The surface covered by the binder lay mostly along one face of a helix near the C-terminus of the target, a YHS domain-containing protein from Microbulbifer. That face ran from a largely hydrophobic stretch, past a tyrosine, to an acidic end near an arginine from much earlier in the chain.

Target sequence: MTRSLLGATWDPVCGEMVPEGAHSWTHRHIKYSFCSDHCRERFQRWPHLYVGEATFGLAEGQLGTSVPKSHTIVLAEAPSAEEALHLSEALAALKGVDEVRFDGERALVHYDLMQVSLADIEKAIITEAGGLRQRISDRVERALIHYSEECELDNLSHLAAHYRP

Starting binder, a 76-residue minibinder: QDDDEDLEELFELIRELIERNGSPRQRRRARRFIDFIEALANGGGRSSRETRRFILRVLRQFLQHFRQRIAHSRRR

Folding the sequences together gives this model.
């Protein structure tokens, strides 16, 4: 194969094939490549979710594992039907987002925590739309979910690090 | 007994539990969460009565789940 395809490798977080050196990070003397800064940052925080103690490749079963989540994000304003369709398509294109449905200002999102967190989806909504509703209850609920998801990822990463085949 | 005193006491209790349990990473995450909630409880004066009661309920739930997680971890 030519060098332009060479050095193509798998992003250990999302499984996408990427050019060698893309968004790279070295962990335990192995250089990993990623499709985006998003995948690299998740790997840096929770490497054992995606790679085992082996010096090569992905740990078996970690790429195929999913942690499905479903939550409602409340936008500051209800999008129009056209805006909601655009937002749904844009968000569903994010790695790990399975579906987004709108009911007025409420966005029901289904996603895989192994690939994306609610905080990441919130940032994407802010980028693509006007913003999130900022009632104290909304901010507290989002903070609780963010905390809980980070705890869950830490717990899964800890279990993976200590698991032996 | 007003909600402000109960809230202050609960923040102090939770912070003590955070500092006595978990890894440095877990403690930093929990501190960040509690700091954020406390800032909301103290921010922008008018939220006061309703918001403080809501936050009190949230913290009581958080404390209960936190204690359960500590008890579970120690059994391992």

All structures and effects on binding described here were computed predictions, not measurements.

The starting binder met the target with its second and third helices. From helix 2, F33, F36, I37 and L40 covered the target's R139, V140, A143, L144 and Y147. The binder's A30 also lay against Y147, while its R25 and R29 formed salt bridges at the acidic end, around E150 and D154. Helix 3 contributed T51, F54, V58, F62 and R69, spread along the target from I136 to C151. This design served as the initial running best.

The first variant, F to A at position 36 in helix 2, scored far below the starting design. The phenylalanine had rested on the target's R139 and A143, and with alanine the binder could not be placed reliably. The ring probably supplied support that this particular starting interface could not spare.

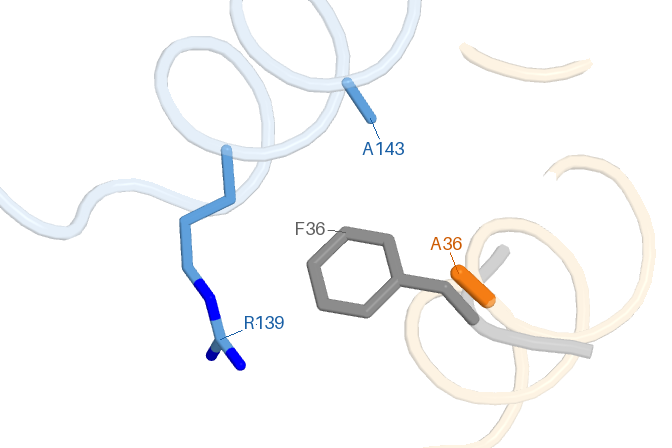
F to A at binder position 36 beside the target's R139 and A143, with the old side chain in gray, the new one in orange and target residues in blue. The close-ups each come from a single predicted structure, whose polar contacts are dashed; the text counts only contacts that most of the models share.

With F to V at position 62 in helix 3, the variant scored above the starting design and became the running best. F62 had lain against the target's Y147, whereas the smaller valine only grazed L144. The binder's F36 also lost contact with R139, and its R69 with C151. These losses did not explain the gain, though less bulk may have let the helices settle more comfortably.

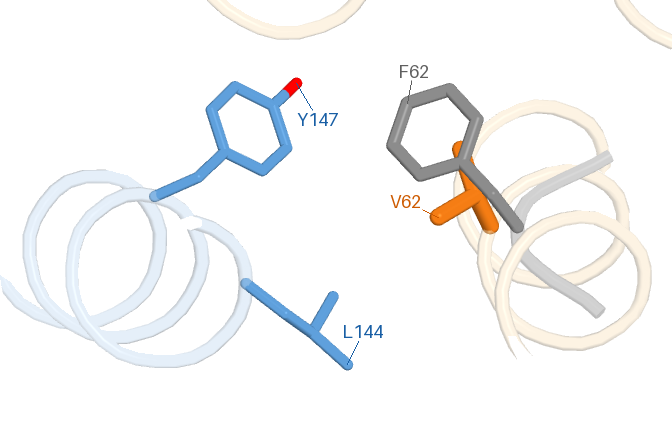
F to V at binder position 62, with the target's L144 and Y147.

F to T at position 54, also in helix 3, was superior by the score and was carried forward alongside V62. Threonine kept the phenylalanine's contacts with the target's S137 and V140 and added E141, while the binder's R57 gained a salt bridge to E141. A small side chain bearing both a methyl and a hydroxyl plausibly suited this border between hydrophobic and polar surface, and may have made room for the arginine.

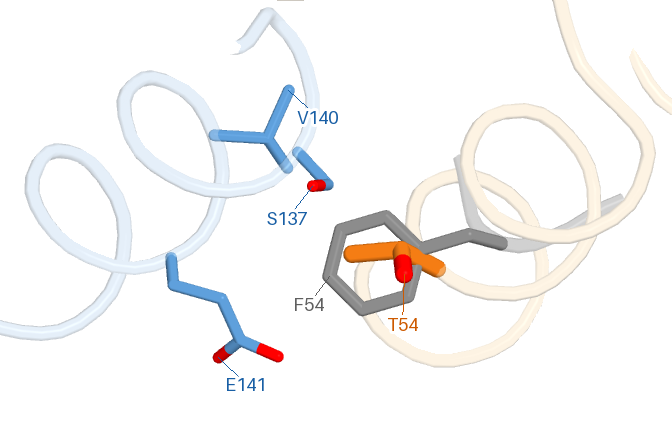
F to T at binder position 54, with the target's S137, V140 and E141.

Changing R to L at position 57, one turn along the same helix, gave a variant that scored far below the running best. Leucine could not replace the salt bridge to the target's E141 and made no lasting contact of its own. The binder's T54 lost touch with E141 as well, suggesting that the charge pair had helped hold this part of helix 3 against the target.

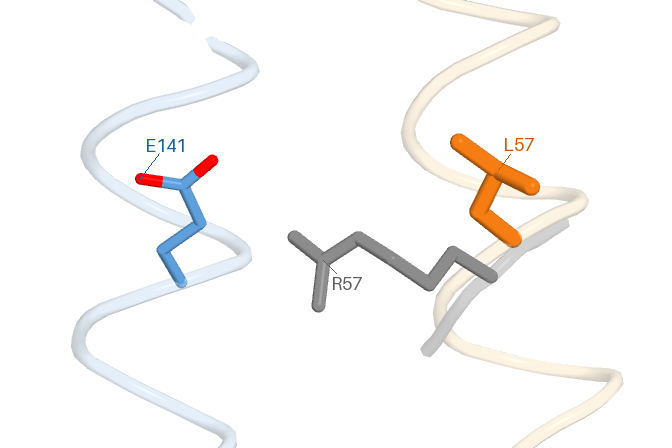
R to L at binder position 57, with the target's E141.

In helix 2, R to E at position 29 was far inferior by the score. In the running best, the arginine lay along the target's Y147, E150 and C151 and formed a salt bridge with D154. Glutamate left no dependable binding pose, most likely because it brought a negative charge up to two acidic residues.

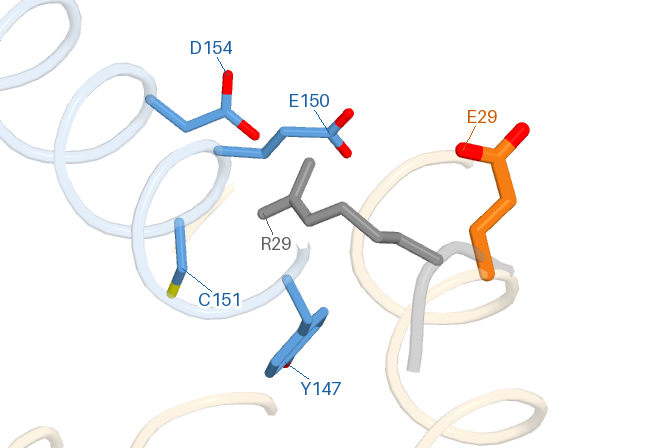
R to E at binder position 29, with the target's Y147, E150, C151 and D154.

The mutation R to K at position 29 scored below the running best. Lysine still touched the target's Y147 and formed salt bridges with both E150 and D154, but it no longer packed against E150 and C151, and it sat near the positive R45. The poorer packing or that repulsion may have been responsible. Keeping the charge was not enough to match arginine.

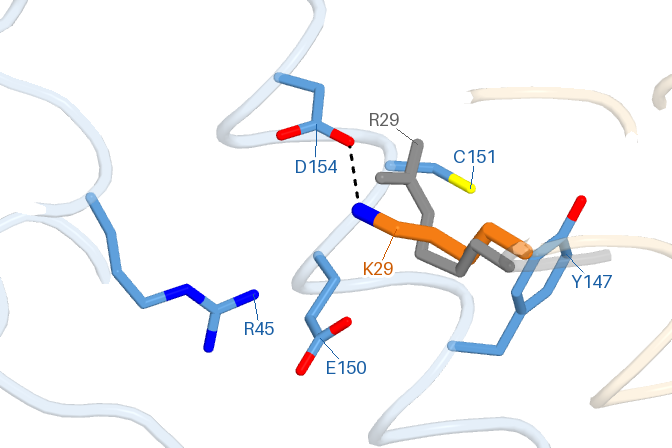
R to K at binder position 29, with the target's R45, Y147, E150, C151 and D154.

One variant combined R to N at position 29 with F to I at position 33, and it scored far below the running best. No reliable pose remained. Asparagine lacked the reach and charge of the arginine that had paired with the target's D154, and isoleucine lacked the ring that had spanned A143, L144 and Y147. Either mutation, or both, could have caused the drop.

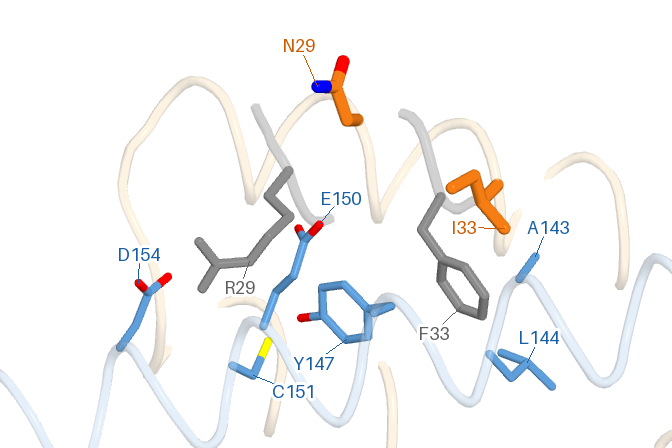
R to N at binder position 29 and F to I at position 33, with the target's A143, L144, Y147, E150, C151 and D154.

For F to L at position 66 in helix 3, the score was essentially unchanged, and the running best stayed as it was. F66 had only brushed the target's Y147, and leucine had no consistent contact, so there was apparently little to lose at this peripheral position.

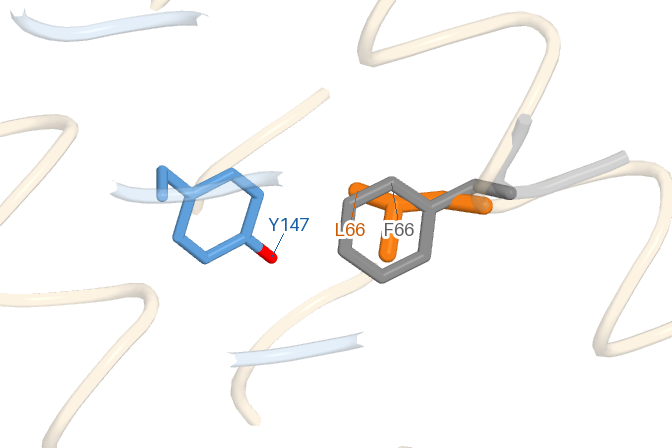
F to L at binder position 66, with the target's Y147.

Replacing I with L at position 37 in helix 2 made the design far inferior by the score. Both side chains rested on the target's V140, so the differences lay elsewhere. The binder's L40 lost V140 and its T54 lost E141, while its F36 regained R139 and its R25 formed a hydrogen bond to the backbone of R45. Moving the side chain's branch point may have disturbed a close fit around V140, although the contacts did not clearly account for so large a fall.

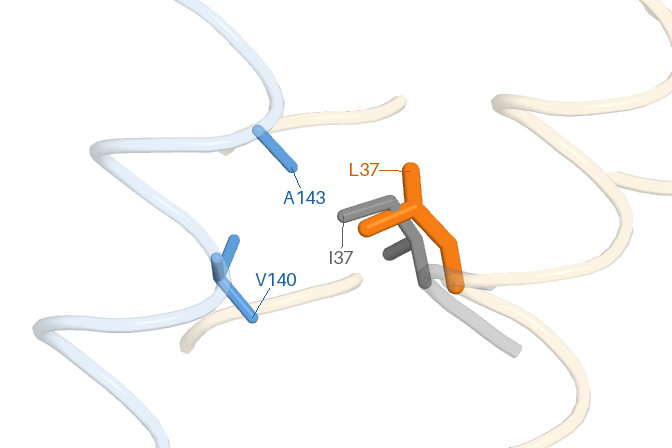
I to L at binder position 37, with the target's V140 and A143.

The variant carrying F to H at position 33 scored far below the running best. Phenylalanine had covered the target's A143, L144 and Y147 in the middle of the interface, and with histidine the pose became uncertain. A smaller, more polar ring was probably a poor match for that hydrophobic patch.

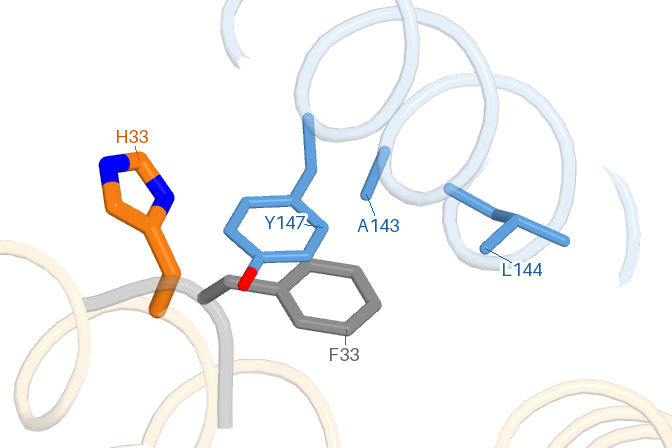
F to H at binder position 33, with the variant laid onto the earlier design's pose beside the target's A143, L144 and Y147.

F to Y at position 33 was far inferior by the score. Tyrosine added only a hydroxyl to the ring that had covered the target's A143, L144 and Y147, yet no convincing pose emerged. The site seemed to lack either the room or a hydrogen-bonding partner for that group. An aromatic ring alone did not suffice.

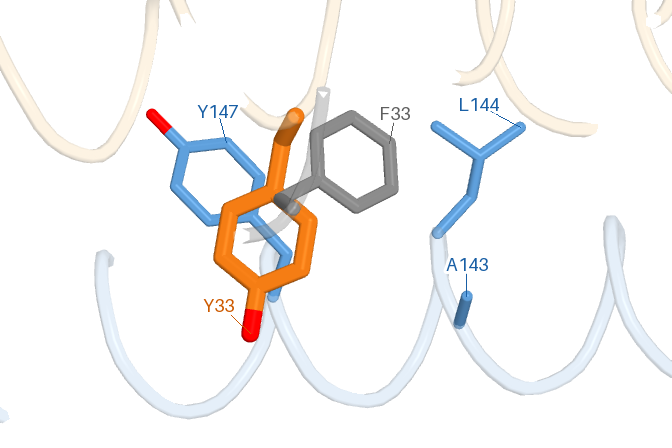
F to Y at binder position 33, with the target's A143, L144 and Y147.

Together, R to L at position 29 and F to S at position 36 scored about level with the running best and were not carried forward. Leucine kept the packing on the target's Y147 and E150 but gave up C151 and the salt bridge to D154. Serine made only glancing contact with A143, where the ring had packed. Meanwhile the binder's Q26 gained hydrogen bonds to the target's D154 and N155, which may have compensated. The separate effects were unknown, but in this combination neither a positive charge at 29 nor a ring at 36 was indispensable.

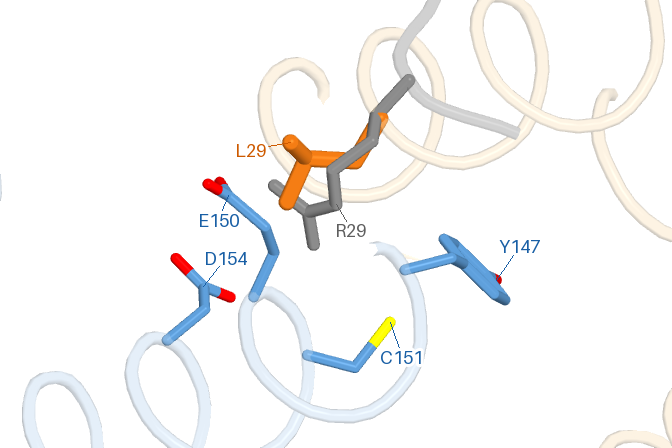
R to L at binder position 29, with the target's Y147, E150, C151 and D154.

With A to F at position 30 in helix 2, the design scored far below the running best. The alanine's methyl group had sat directly against the target's Y147, and phenylalanine yielded no trustworthy pose. The likely cause was crowding where the two helices approached closely.

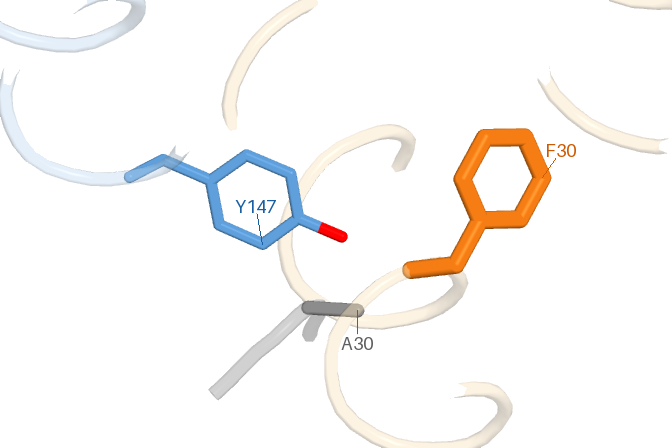
A to F at binder position 30, with the target's Y147.

A to M at position 30 was far inferior by the score. Methionine is flexible and unbranched, but it too left the binder without a well-defined placement. This suggested that the space beside the target's Y147 was too small for a long side chain, even one able to bend.

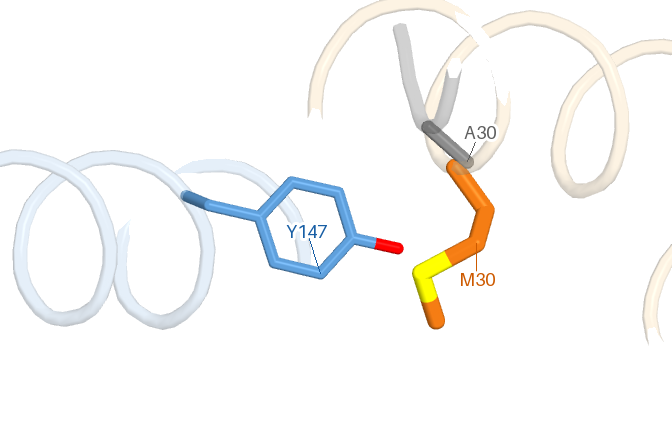
A to M at binder position 30, with the target's Y147.

Exchanging E for D at position 50 in helix 3 made no real difference to the score, and the mutation was not kept. Glutamate had just reached the target's R135 and S137, and the shorter aspartate made no persistent contact. Those marginal contacts appeared to contribute little.

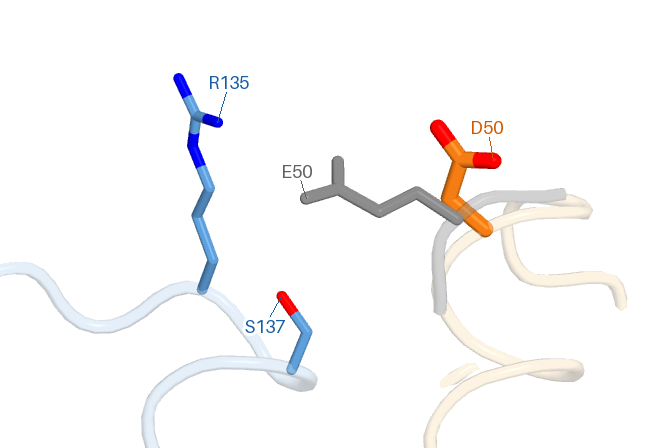
E to D at binder position 50, with the target's R135 and S137.

A variant with A to G at position 30 and R to L at position 69 scored on a par with the running best and did not replace it. Glycine retained only a light touch on the target's Y147. In helix 3, where R69 had held no stable contact, leucine settled on the target's S148, C151 and E152 and made a backbone hydrogen bond to N155.

The pose also shifted. The binder's S23 and R25 gained contacts with the target's D154, and R25 formed a hydrogen bond to the backbone of R45. In exchange, the binder's R29 lost its salt bridge to D154, L40 lost V140 and T54 lost E141. Gains at one end seemed to offset losses along the rest, and neither mutation could be judged separately.

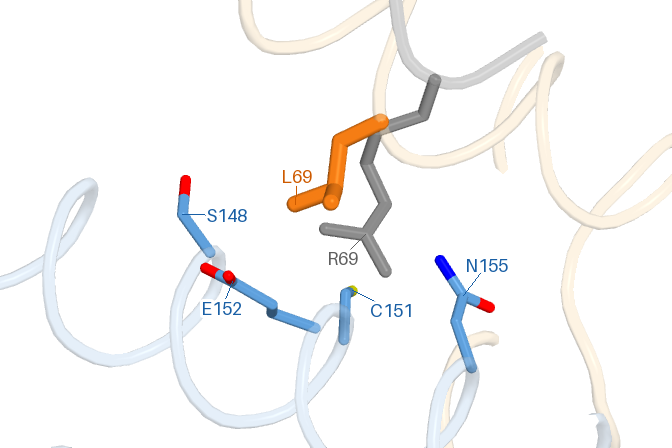
R to L at binder position 69, with the old binder laid onto the new pose beside the target's S148, C151, E152 and N155.

The pairing of F to Y at position 36 with F to L at position 66 scored above the running best and took its place. Tyrosine rested on the target's A143 as phenylalanine had, and L66 skimmed Y147 as F66 had. Since the mutation at 66 had been neutral alone on the same background, tyrosine was the likelier source of the gain, though it was never tried without L66. Its hydroxyl may have suited a partly exposed position, but no new contact explained the improvement.

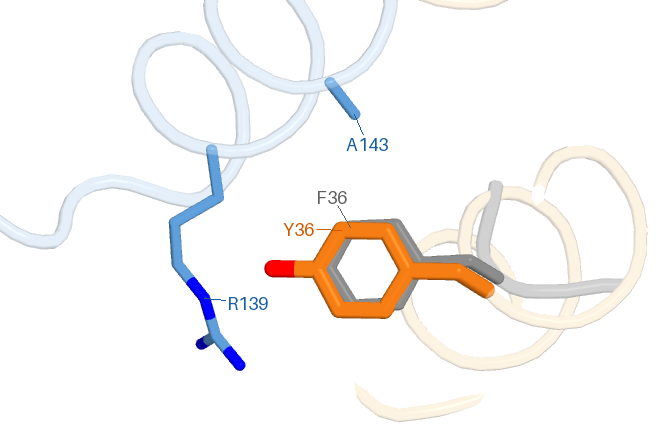
F to Y at binder position 36, with the target's R139 and A143.

That variant was the best overall. It carried Y36, T54, V62 and L66, scored far above the starting design and had a confidently predicted interface.

Final binder: QDDDEDLEELFELIRELIERNGSPRQRRRARRFIDYIEALANGGGRSSRETRRTILRVLRQVLQHLRQRIAHSRRR

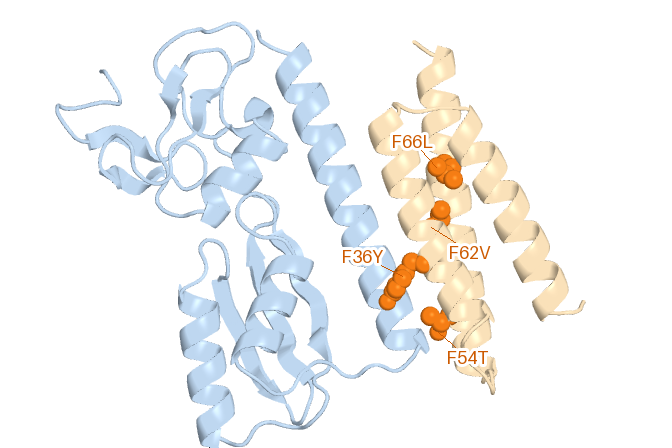
The whole final complex, with the target in pale blue, the binder in pale orange and the side chains that differ from the start as orange spheres.

For this target, the predictions favored a closely fitted hydrophobic center with positive side chains facing the acidic residues around it. The binder's F33 covered the target's A143, L144 and Y147, and its I37 met V140, supported by L40, I55 and V58. Position 33 favored phenylalanine over more polar rings, position 37 favored isoleucine over leucine, and position 30 needed to stay small against Y147.

Around that center, the predictions favored the binder's R57 opposite the target's E141, and its R29 toward D154, which R25 also engaged. Leucine at 29 was tolerated in company with serine at 36. Helix 3 did better with the compact T54 and V62 than with phenylalanines, and the best design had tyrosine at 36 over A143. Positions 50 and 66 were indifferent to the conservative mutations tried. The main things to avoid were bulk at 30, polar groups at 33, altered branching at 37, a negative charge at 29 and loss of the salt bridge at 57.